# Changes to a minibinder against an arginine repressor

The target is the arginine repressor of Schleiferilactobacillus, possibly just one domain of it. The site spans a set of β-strands, their neighbouring loops and one face of a helix.

Target sequence: MKREERKAAIRQLVTSTRFERQRDLMAALHDRGIMISQGNLSRDMRELGIRKYKDRNGHAYYAVADHQAPTLPENLRQAVATQVLTAVAVQFTVVLKTEAGSGNLVAAALDDVHRPDIIGTLAGHDTVLVICPDEDAAKAFQQTISDTLATPADTDENAPE

Starting binder, 63 residues: MNIRRFKYYPDYMEDMSPENILALIELFERLLEENPDMSEEDRRMMREMIERARQELEDRLNQ

Backbone model:
């Protein structure tokens, strides 16, 4: 299938080479004879779970979230899967709506995770505000929470073929 | 929002832009004002975060 062959090539390139910019990935695809628009590349990357990460020096790179990408610790993943209703990124923060009375439980699970993308948390009755260092970190964290809500099990043996 | 718990990790503030540090300070000053029922311990921690954020911003301006 043309679309699936293209997605396989994108995954292979991202796994073998670090690209700082989407246009560099697109150029590498074009060098392999795969002509793709920027819009189609963005959609394929989202479907493949490819995210933009930053290394210690602040340099961006793309990586497949499934391939050696960090996951939530099991305790936090369980709290999210059972207690969190929605996650919305607002500027450099993420607003989590929880089951009534569960704000403290979710925040406690977040506090046990010492990640540089979480500077602090505030919890109320049914809301947790997560403070991130920037908008990119907030969007990435929001996406991680949303992925957990959509696929609560960590098994994905049926990767697209 | 009725705040019942607050935690922060000051070492990670180094990755924030000055603009976001300013926005964080303004947010937390408003939260202190709007949440008089917050525990004394959480209020102290939030004030410490604000002071740390102000010092970080000042340090960057003086470099």
């Amino acid at each position: 299938m043309k679309r699936e062959e293209r997605k396989a090539a994108i995954r292979q390139l991202v796994t073998s080479t670090r690209f700082e910019r989407q246009r560099d990935l697109m150029a590498a695809l074009h060098d392999r004879g795969i002509m793709i628009s920027q819009g189609n590349l963005s959609r394929d990357m989202r479907e493949l779970g490819i995210r933009k990460y930053k290394d210690r020096n602040g340099h961006a790179y793309y990586a497949v979230a499934d391939h050696q990408a960090p996951t939530l610790p099991e305790n936090l993943r369980q709290a999210v899967a059972t207690q969190v209703l929605t996650a919305v990124a607002v500027q450099f923060t993420v607003v989590l709506k929880t089951e009534a009375g569960s704000g403290n439980l979710v925040a406690a699970a977040l506090d046990d995770v010492h990640r540089p993308d979480i500077i602090g948390t505030l919890a109320g009755h049914d809301t947790v505000l997560v403070i991130c260092p920037d908008e990119d970190a907030a969007k990435a964290f929001q996406q991680t929470i949303s992925d957990t809500l959509a696929t609560p099990a960590d098994t994905d043996e049926n990767a697209p073929e | 929002m009725n705040i019942r718990r607050f935690k922060y990790y000051p070492d990670y503030m180094e990755d924030m832009s000055p603009e976001n540090i300013l926005a964080l300070i303004e947010l937390f000053e408003r939260l202190l004002e709007e949440n008089p029922d917050m525990s004394e311990e959480d209020r102290r921690m939030m004030r410490e975060m604000i002071e740390r954020a102000r010092q970080e911003l000042e340090d960057r301006l003086n470099q």

The binder's strand pairs with the backbone of target Ile119, Thr121 and Ala123. Its first helix lies near target Pro116, and its second covers target Phe92, Leu122 and Ile131. All structures and outcomes here are computed, so they are plausible predictions that no measurement has verified.

Each candidate is made from, and compared with, the best design so far, called the template. All changes are in the binder.

## 1. Arg4Gln/Tyr12Arg/Leu22Glu

Against the starting design, Arg4Gln/Tyr12Arg/Leu22Glu is predicted to give a better binder. On the strand, Gln4 keeps the backbone hydrogen bond to target Ala123, adds a hydrogen bond to Asn104 and rests against Gly124. In the first helix, Tyr12 leans on target Arg115 and Pro116, whereas Arg12 keeps the proline contact and hydrogen-bonds to the backbone of Arg115 and Ile118.

Position 22, in the second helix, makes no lasting target contact either way, and binder Tyr9 loses its bond to the backbone of target Asp111. The new hydrogen bonds may explain the gain, though no change is isolated. This candidate becomes the template.

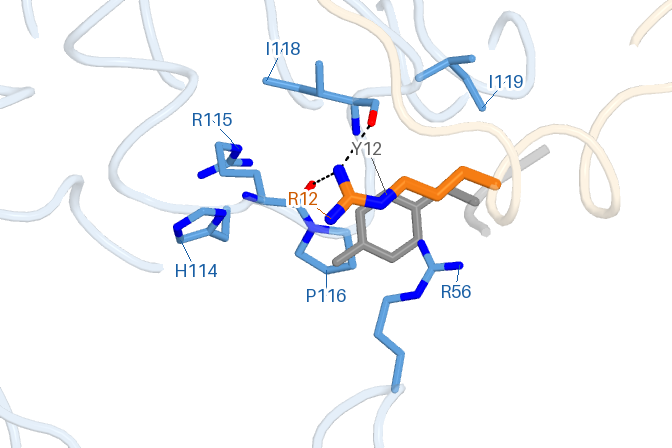
Tyr12Arg, with the old side chain in gray, the new in orange, and target residues including Arg115, Pro116 and Ile118 in blue. Only one of the repeated predictions is pictured each time, with dashes for its possible hydrogen bonds; only those that persist from model to model count as bonds in the text.

## 2. Met1Phe/Arg5Gly/Arg12Ala

Met1Phe/Arg5Gly/Arg12Ala makes for a worse binder in the model. At the N-terminus, Phe1 touches target Leu122 and Thr127 as methionine does, but trades Ala123 for Gly124. Gly5 preserves strand pairing while giving up arginine's salt bridge to target Asp111 and its contact with Ala108. Ala12 touches target Ile119 but loses arginine's hydrogen bonds. The missing polar contacts are a likely cause, and the template stays.

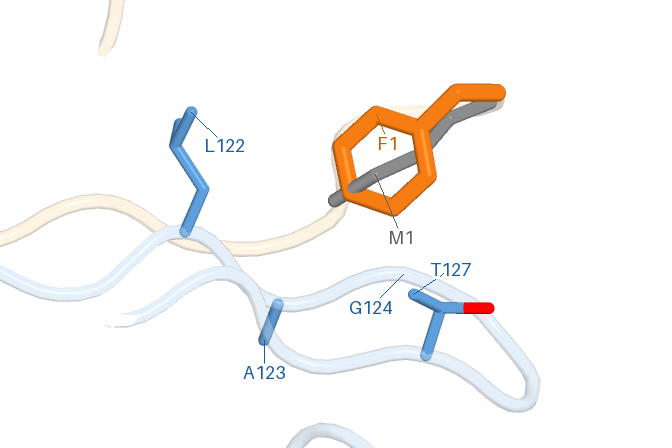
Met1Phe beside target Leu122, Ala123, Gly124 and Thr127.

## 3. Ile3Met/Arg5Tyr/Arg12Phe

As a result of Ile3Met/Arg5Tyr/Arg12Phe, much predicted affinity is lost. The binder cannot be placed reliably, so its new contacts are unknown. In the template, loop residue Ile3 touches target Leu122, Arg5 pairs with target Asp111, and Arg12 bonds to the target's backbone. Uncharged aromatic rings are probably poor substitutes for these arginines. None of the changes is kept.

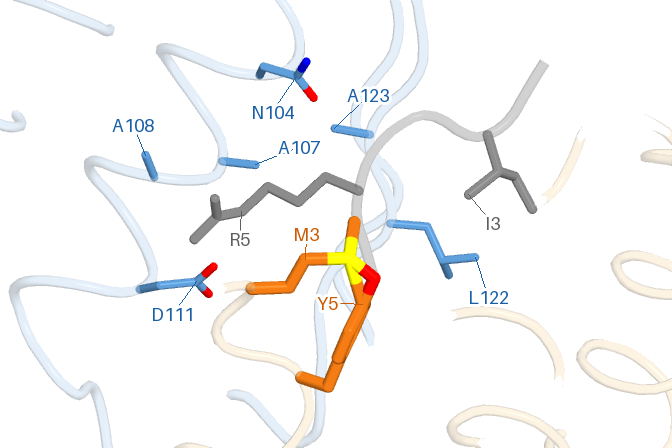
Arg5Tyr and Ile3Met laid onto the template's pose, near target Ala108, Asp111 and Leu122.

## 4. Arg5His/Asn20Ser/Leu24Phe

The Arg5His/Asn20Ser/Leu24Phe combination sharply reduces predicted affinity. No dependable bound arrangement emerges. Histidine, shorter and mostly neutral, is unlikely to maintain the salt bridge to target Asp111. In the template's second helix, Asn20 and Leu24 both meet target Phe92, and Leu24 also meets target Ile131, so separate patches may be disturbed together. The template stands.

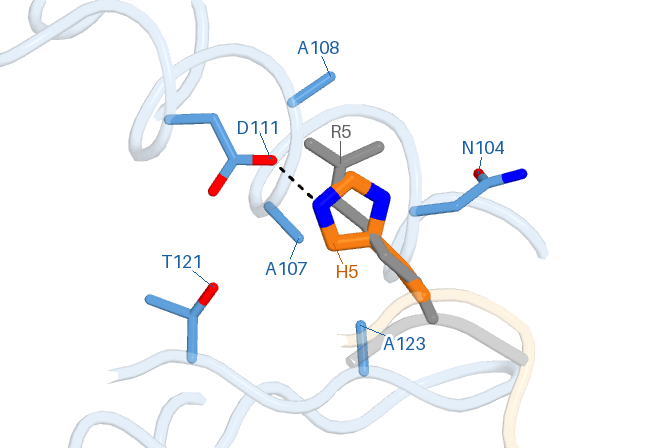
Arg5His with target Asn104, Ala107, Ala108 and Asp111.

## 5. Ile3Val

Against the template, Ile3Val is predicted to leave binding about unchanged. Valine is one carbon smaller but still reaches target Leu122 from the loop, suggesting that either branched side chain serves. Binder Gln4 loses its hydrogen bond to target Asn104 without evident cost. The template retains Ile3.

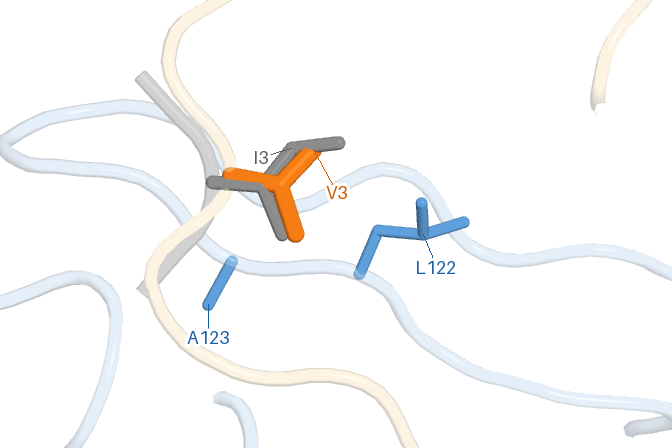
Ile3Val next to target Leu122 and Ala123.

## 6. Arg5Asn

Arg5Asn is expected to make for a worse binder. The backbone bond to target Ala123 survives, but the Asp111 salt bridge and Ala108 contact disappear. This single change suggests that arginine's reach and positive charge matter opposite the target helix, beyond what strand pairing supplies. Arg5 stays.

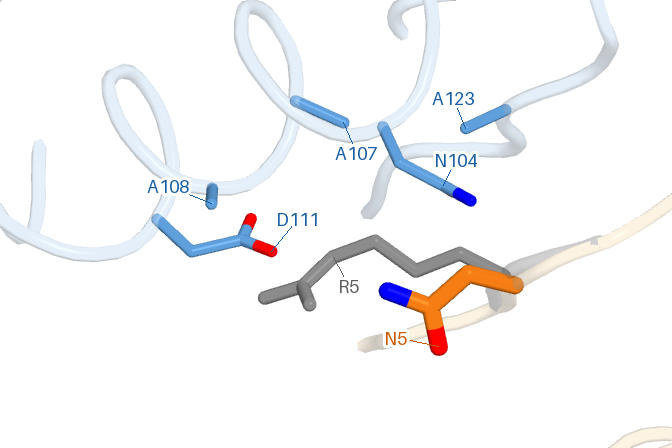
Arg5Asn facing target Ala108, Asp111 and Ala123.

## 7. Met13Gln

With Met13Gln, computed affinity is lost. Met13, in the first helix, only grazes target Ile119, and glutamine has no persistent target contact. Binder Tyr9 and Leu31 gain contacts with target Ile119 and Leu122, respectively, so the interface does not readily explain the loss. Methionine may help support the binder's own fold, and it is retained.

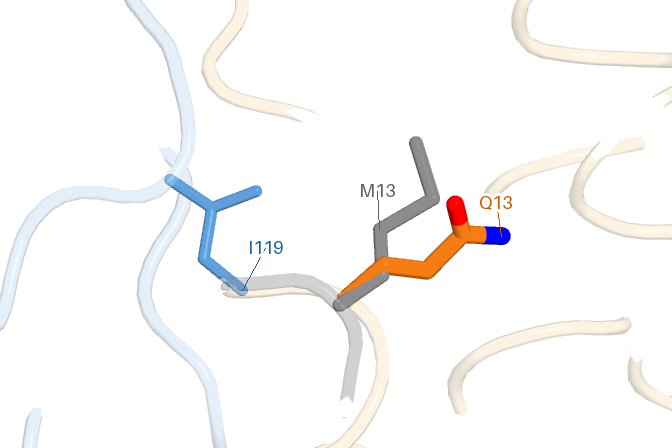
Met13Gln near target Ile119.

## 8. Arg12Val

The Arg12Val substitution reduces predicted affinity. Valine sits against target Pro116, Ile118 and Ile119, and binder Tyr9 also gains contact with Ile119. However, valine's side chain cannot donate arginine's hydrogen bonds to the backbone of target Arg115 and Ile118. Nonpolar packing apparently fails to replace them, and Arg12 remains.

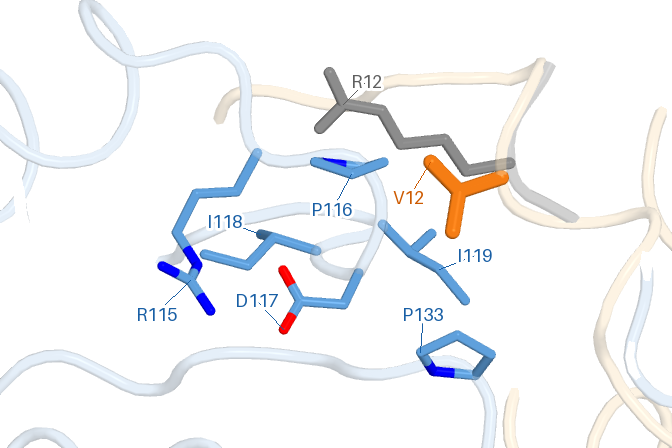
Arg12Val, with the template laid onto the new pose, among target Arg115, Pro116, Ile118 and Ile119.

## 9. Asn20Met

Against the template, Asn20Met is predicted to give a poorer binder. Both side chains lie against target Phe92 from the second helix, so the contacts leave the difference unexplained. An aromatic neighbour does not guarantee that a more hydrophobic residue helps. Asn20 is kept.

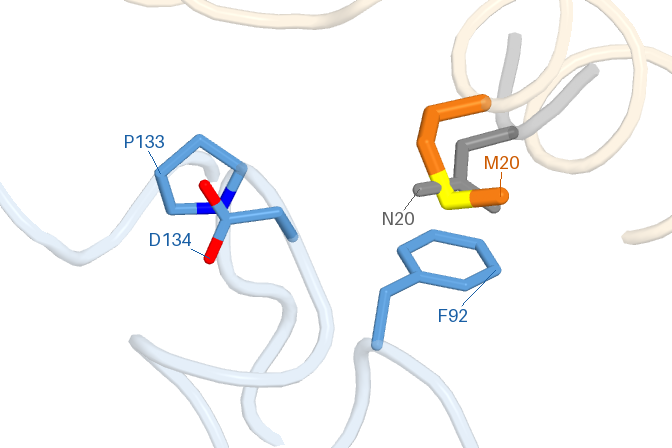
Asn20Met beside target Phe92, Pro133 and Asp134.

## 10. Asp15Met

Asp15Met makes for a better binder in the model. This first-helix position touches target Pro133 before and after. Methionine plausibly suits the nonpolar proline ring better than aspartate, whose charge is costly to shield from water. Met15 joins the template.

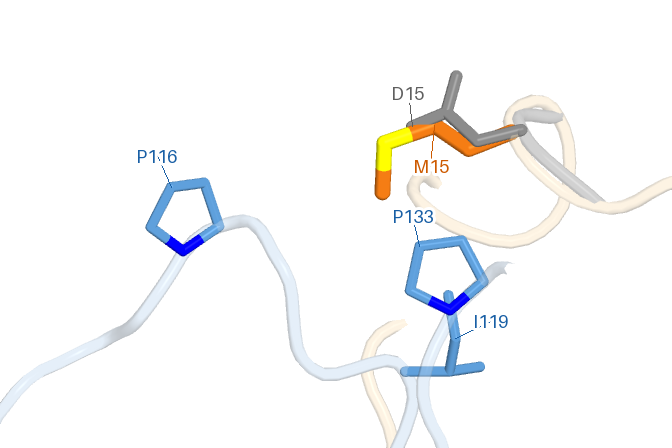
Asp15Met with target Pro116, Ile119 and Pro133.

## 11. Gln4Met/Tyr8Arg/Met13Arg

As a result of Gln4Met/Tyr8Arg/Met13Arg, predicted affinity falls steeply. The binder's placement is too uncertain to assign contacts. Methionine cannot reproduce the hydrogen bond from Gln4 to target Asn104, although candidate 5 tolerates losing it. In the template, Tyr8 on the strand brushes target Ile119 and Gly120, and Met13 also skims that isoleucine. Introducing charges beside this nonpolar surface may be the greater problem. The template is unchanged.

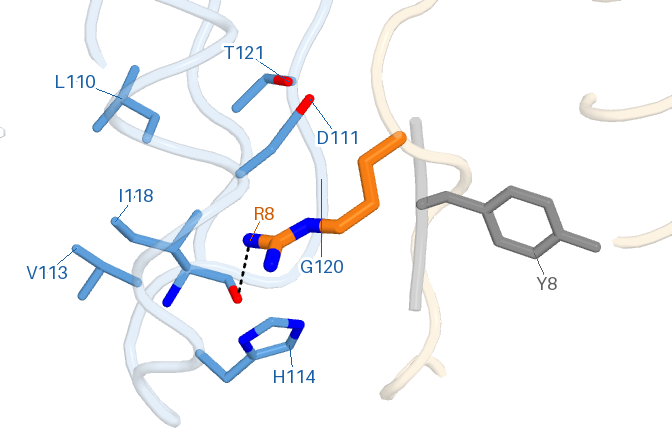
Tyr8Arg with target Asp111, His114, Ile118 and Gly120.

## 12. Leu24Phe

The Leu24Phe substitution greatly reduces modelled affinity. Phenylalanine meets target Phe92 and Ile131 just as leucine does, so the likely difficulty is the fit of a larger, rigid ring. This change could by itself account for candidate 4's result, without clearing the other changes there. Leu24 stays.

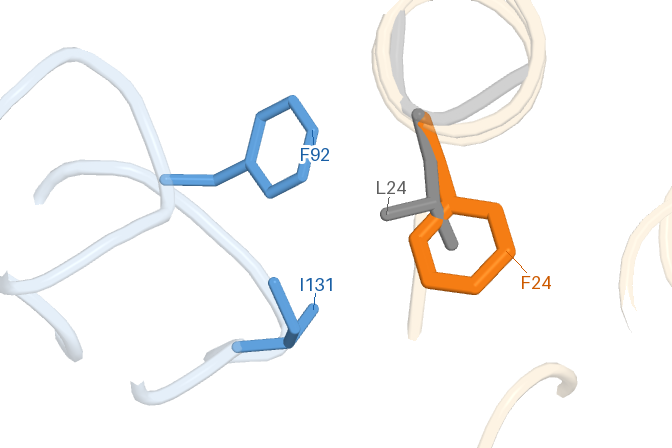
Leu24Phe at target Phe92 and Ile131, with the template laid onto the new pose.

## 13. Tyr8Leu

Against the template, Tyr8Leu is predicted to give a far better binder. Like tyrosine, leucine makes only glancing contact with target Ile119 and Gly120. The gains appear elsewhere: binder Met1 and Leu27 now reach target Leu129, and binder Tyr9 settles against target Ile119. A compact aliphatic residue on the strand may let the surrounding surface seat more closely. Leu8 is carried forward.

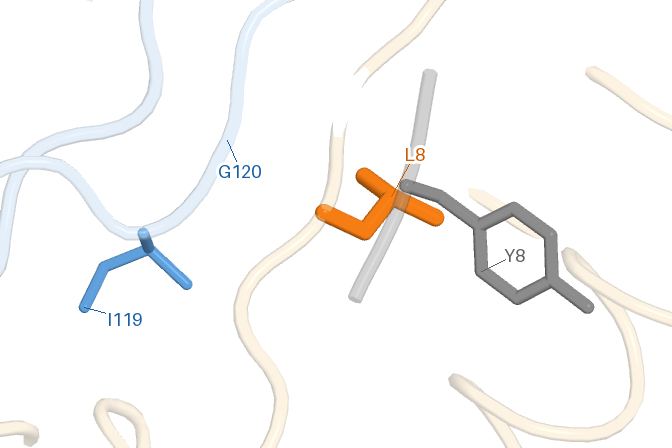
Tyr8Leu beside target Ile119 and Gly120.

## 14. Leu24Ile

Leu24Ile is expected to make for a much worse binder. Isoleucine still touches target Phe92 and Ile131, but other contacts shift. Binder Met1 and Leu27 leave target Leu129 and pick up Gly124 and Leu122, respectively. Binder Arg12 loses its contact with target Pro116, while binder Leu8 gains one with target Ile119. Branching nearer the backbone may alter how the second helix sits. The template keeps leucine.

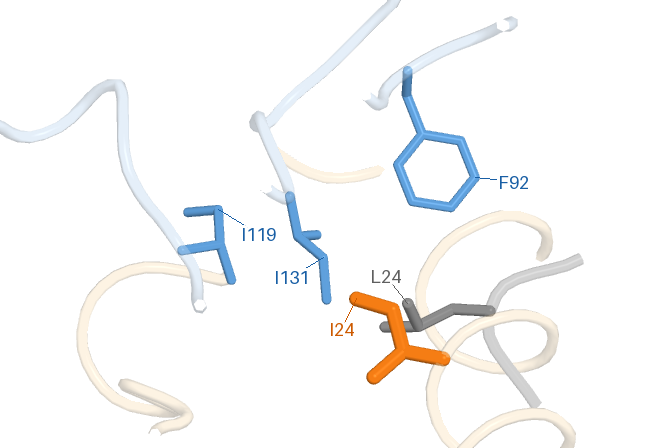
Leu24Ile among target Phe92, Ile119 and Ile131.

## 15. Met16Trp

With Met16Trp, a great deal of predicted affinity is lost. The model settles on no trustworthy complex. In the template, Met16 extends from the loop between the helices to nestle among target Phe92, Ile119 and Pro133. A bulky indole probably cannot occupy the space that flexible methionine fills. Met16 remains.

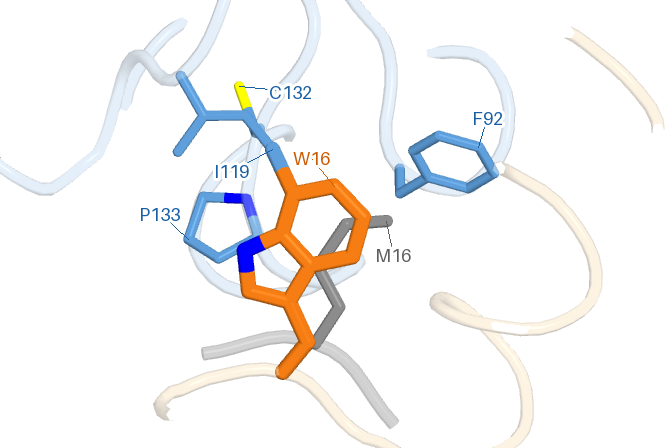
Met16Trp with target Phe92, Ile119, Cys132 and Pro133.

## 16. Leu24Glu

The Leu24Glu substitution strongly reduces computed affinity. Glutamate keeps contact with target Phe92 but loses Ile131, and binder Met1 parts from target Leu129. A carboxylate is probably ill suited to this hydrophobic patch. The change is not kept.

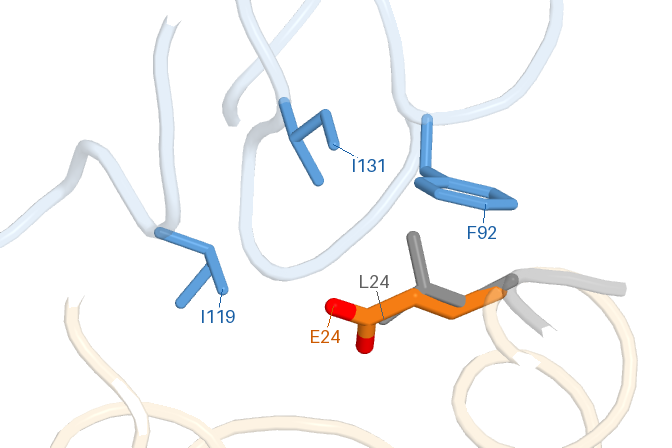
Leu24Glu near target Phe92, Ile119 and Ile131.

## 17. Leu8Met

Against the template, Leu8Met is predicted to leave a poorer binder. Methionine engages target Ile119 and Gly120 more fully and reaches Ile131, yet binder Met1 and Leu27 both lose target Leu129. As with tyrosine, a longer side chain here may hold other parts of the binder away. Leu8 stays.

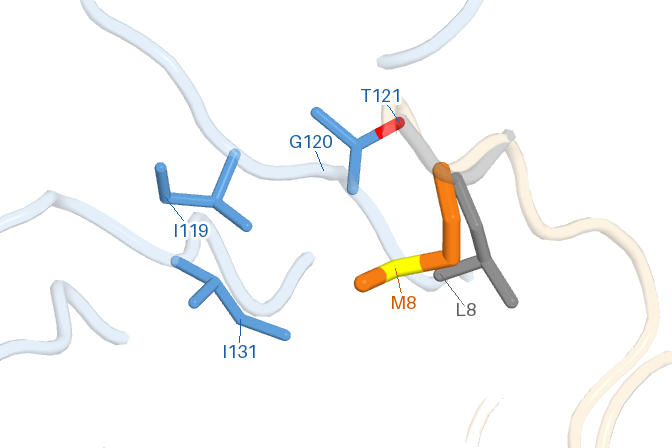
Leu8Met beside target Ile119, Gly120, Thr121 and Ile131.

## The resulting design

Candidate 13 is the overall best and is predicted to bind far better than the starting design. It carries Arg4Gln/Tyr8Leu/Tyr12Arg/Asp15Met/Leu22Glu.

Final sequence: MNIQRFKLYPDRMEMMSPENIEALIELFERLLEENPDMSEEDRRMMREMIERARQELEDRLNQ

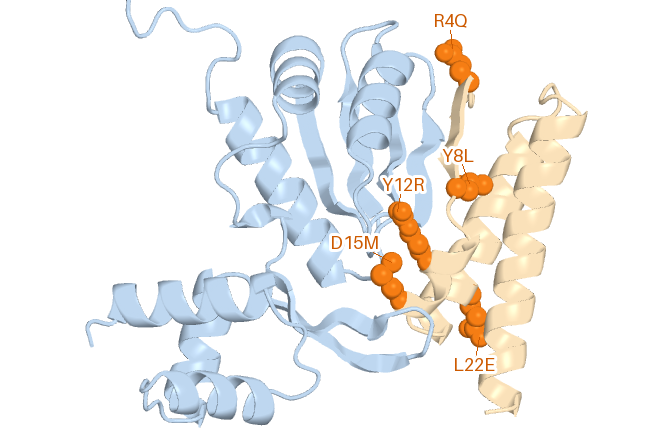
The whole final complex, with the target in pale blue, the binder in pale orange, and side chains that differ from the start as orange spheres.

## What this target wants from a binder

The predictions favor a binder strand paired with the backbone of target Ile119, Thr121 and Ala123, supported by long, polar side chains. Binder Arg5 supplies a salt bridge to target Asp111, and binder Arg12 bonds to the backbone of target Arg115 and Ile118. Shorter, neutral replacements fare worse at both positions.

Across the hydrophobic surface, the predictions favor particular shapes. The binder does best with Leu24 against target Phe92 and Ile131, flexible Met16 nearby, and nonpolar Met15 at target Pro133. Compact Leu8 is preferred, possibly because it lets binder Met1 and Leu27 reach target Leu129. Binder Met13 and Asn20 are worth keeping, while position 3 accepts isoleucine or valine.

The predictions argue against a bulky ring at binder position 16, longer side chains at 8, and aromatic, β-branched or acidic replacements at 24. Extra contact at one position is not expected to help if it costs hydrogen bonds or packing elsewhere.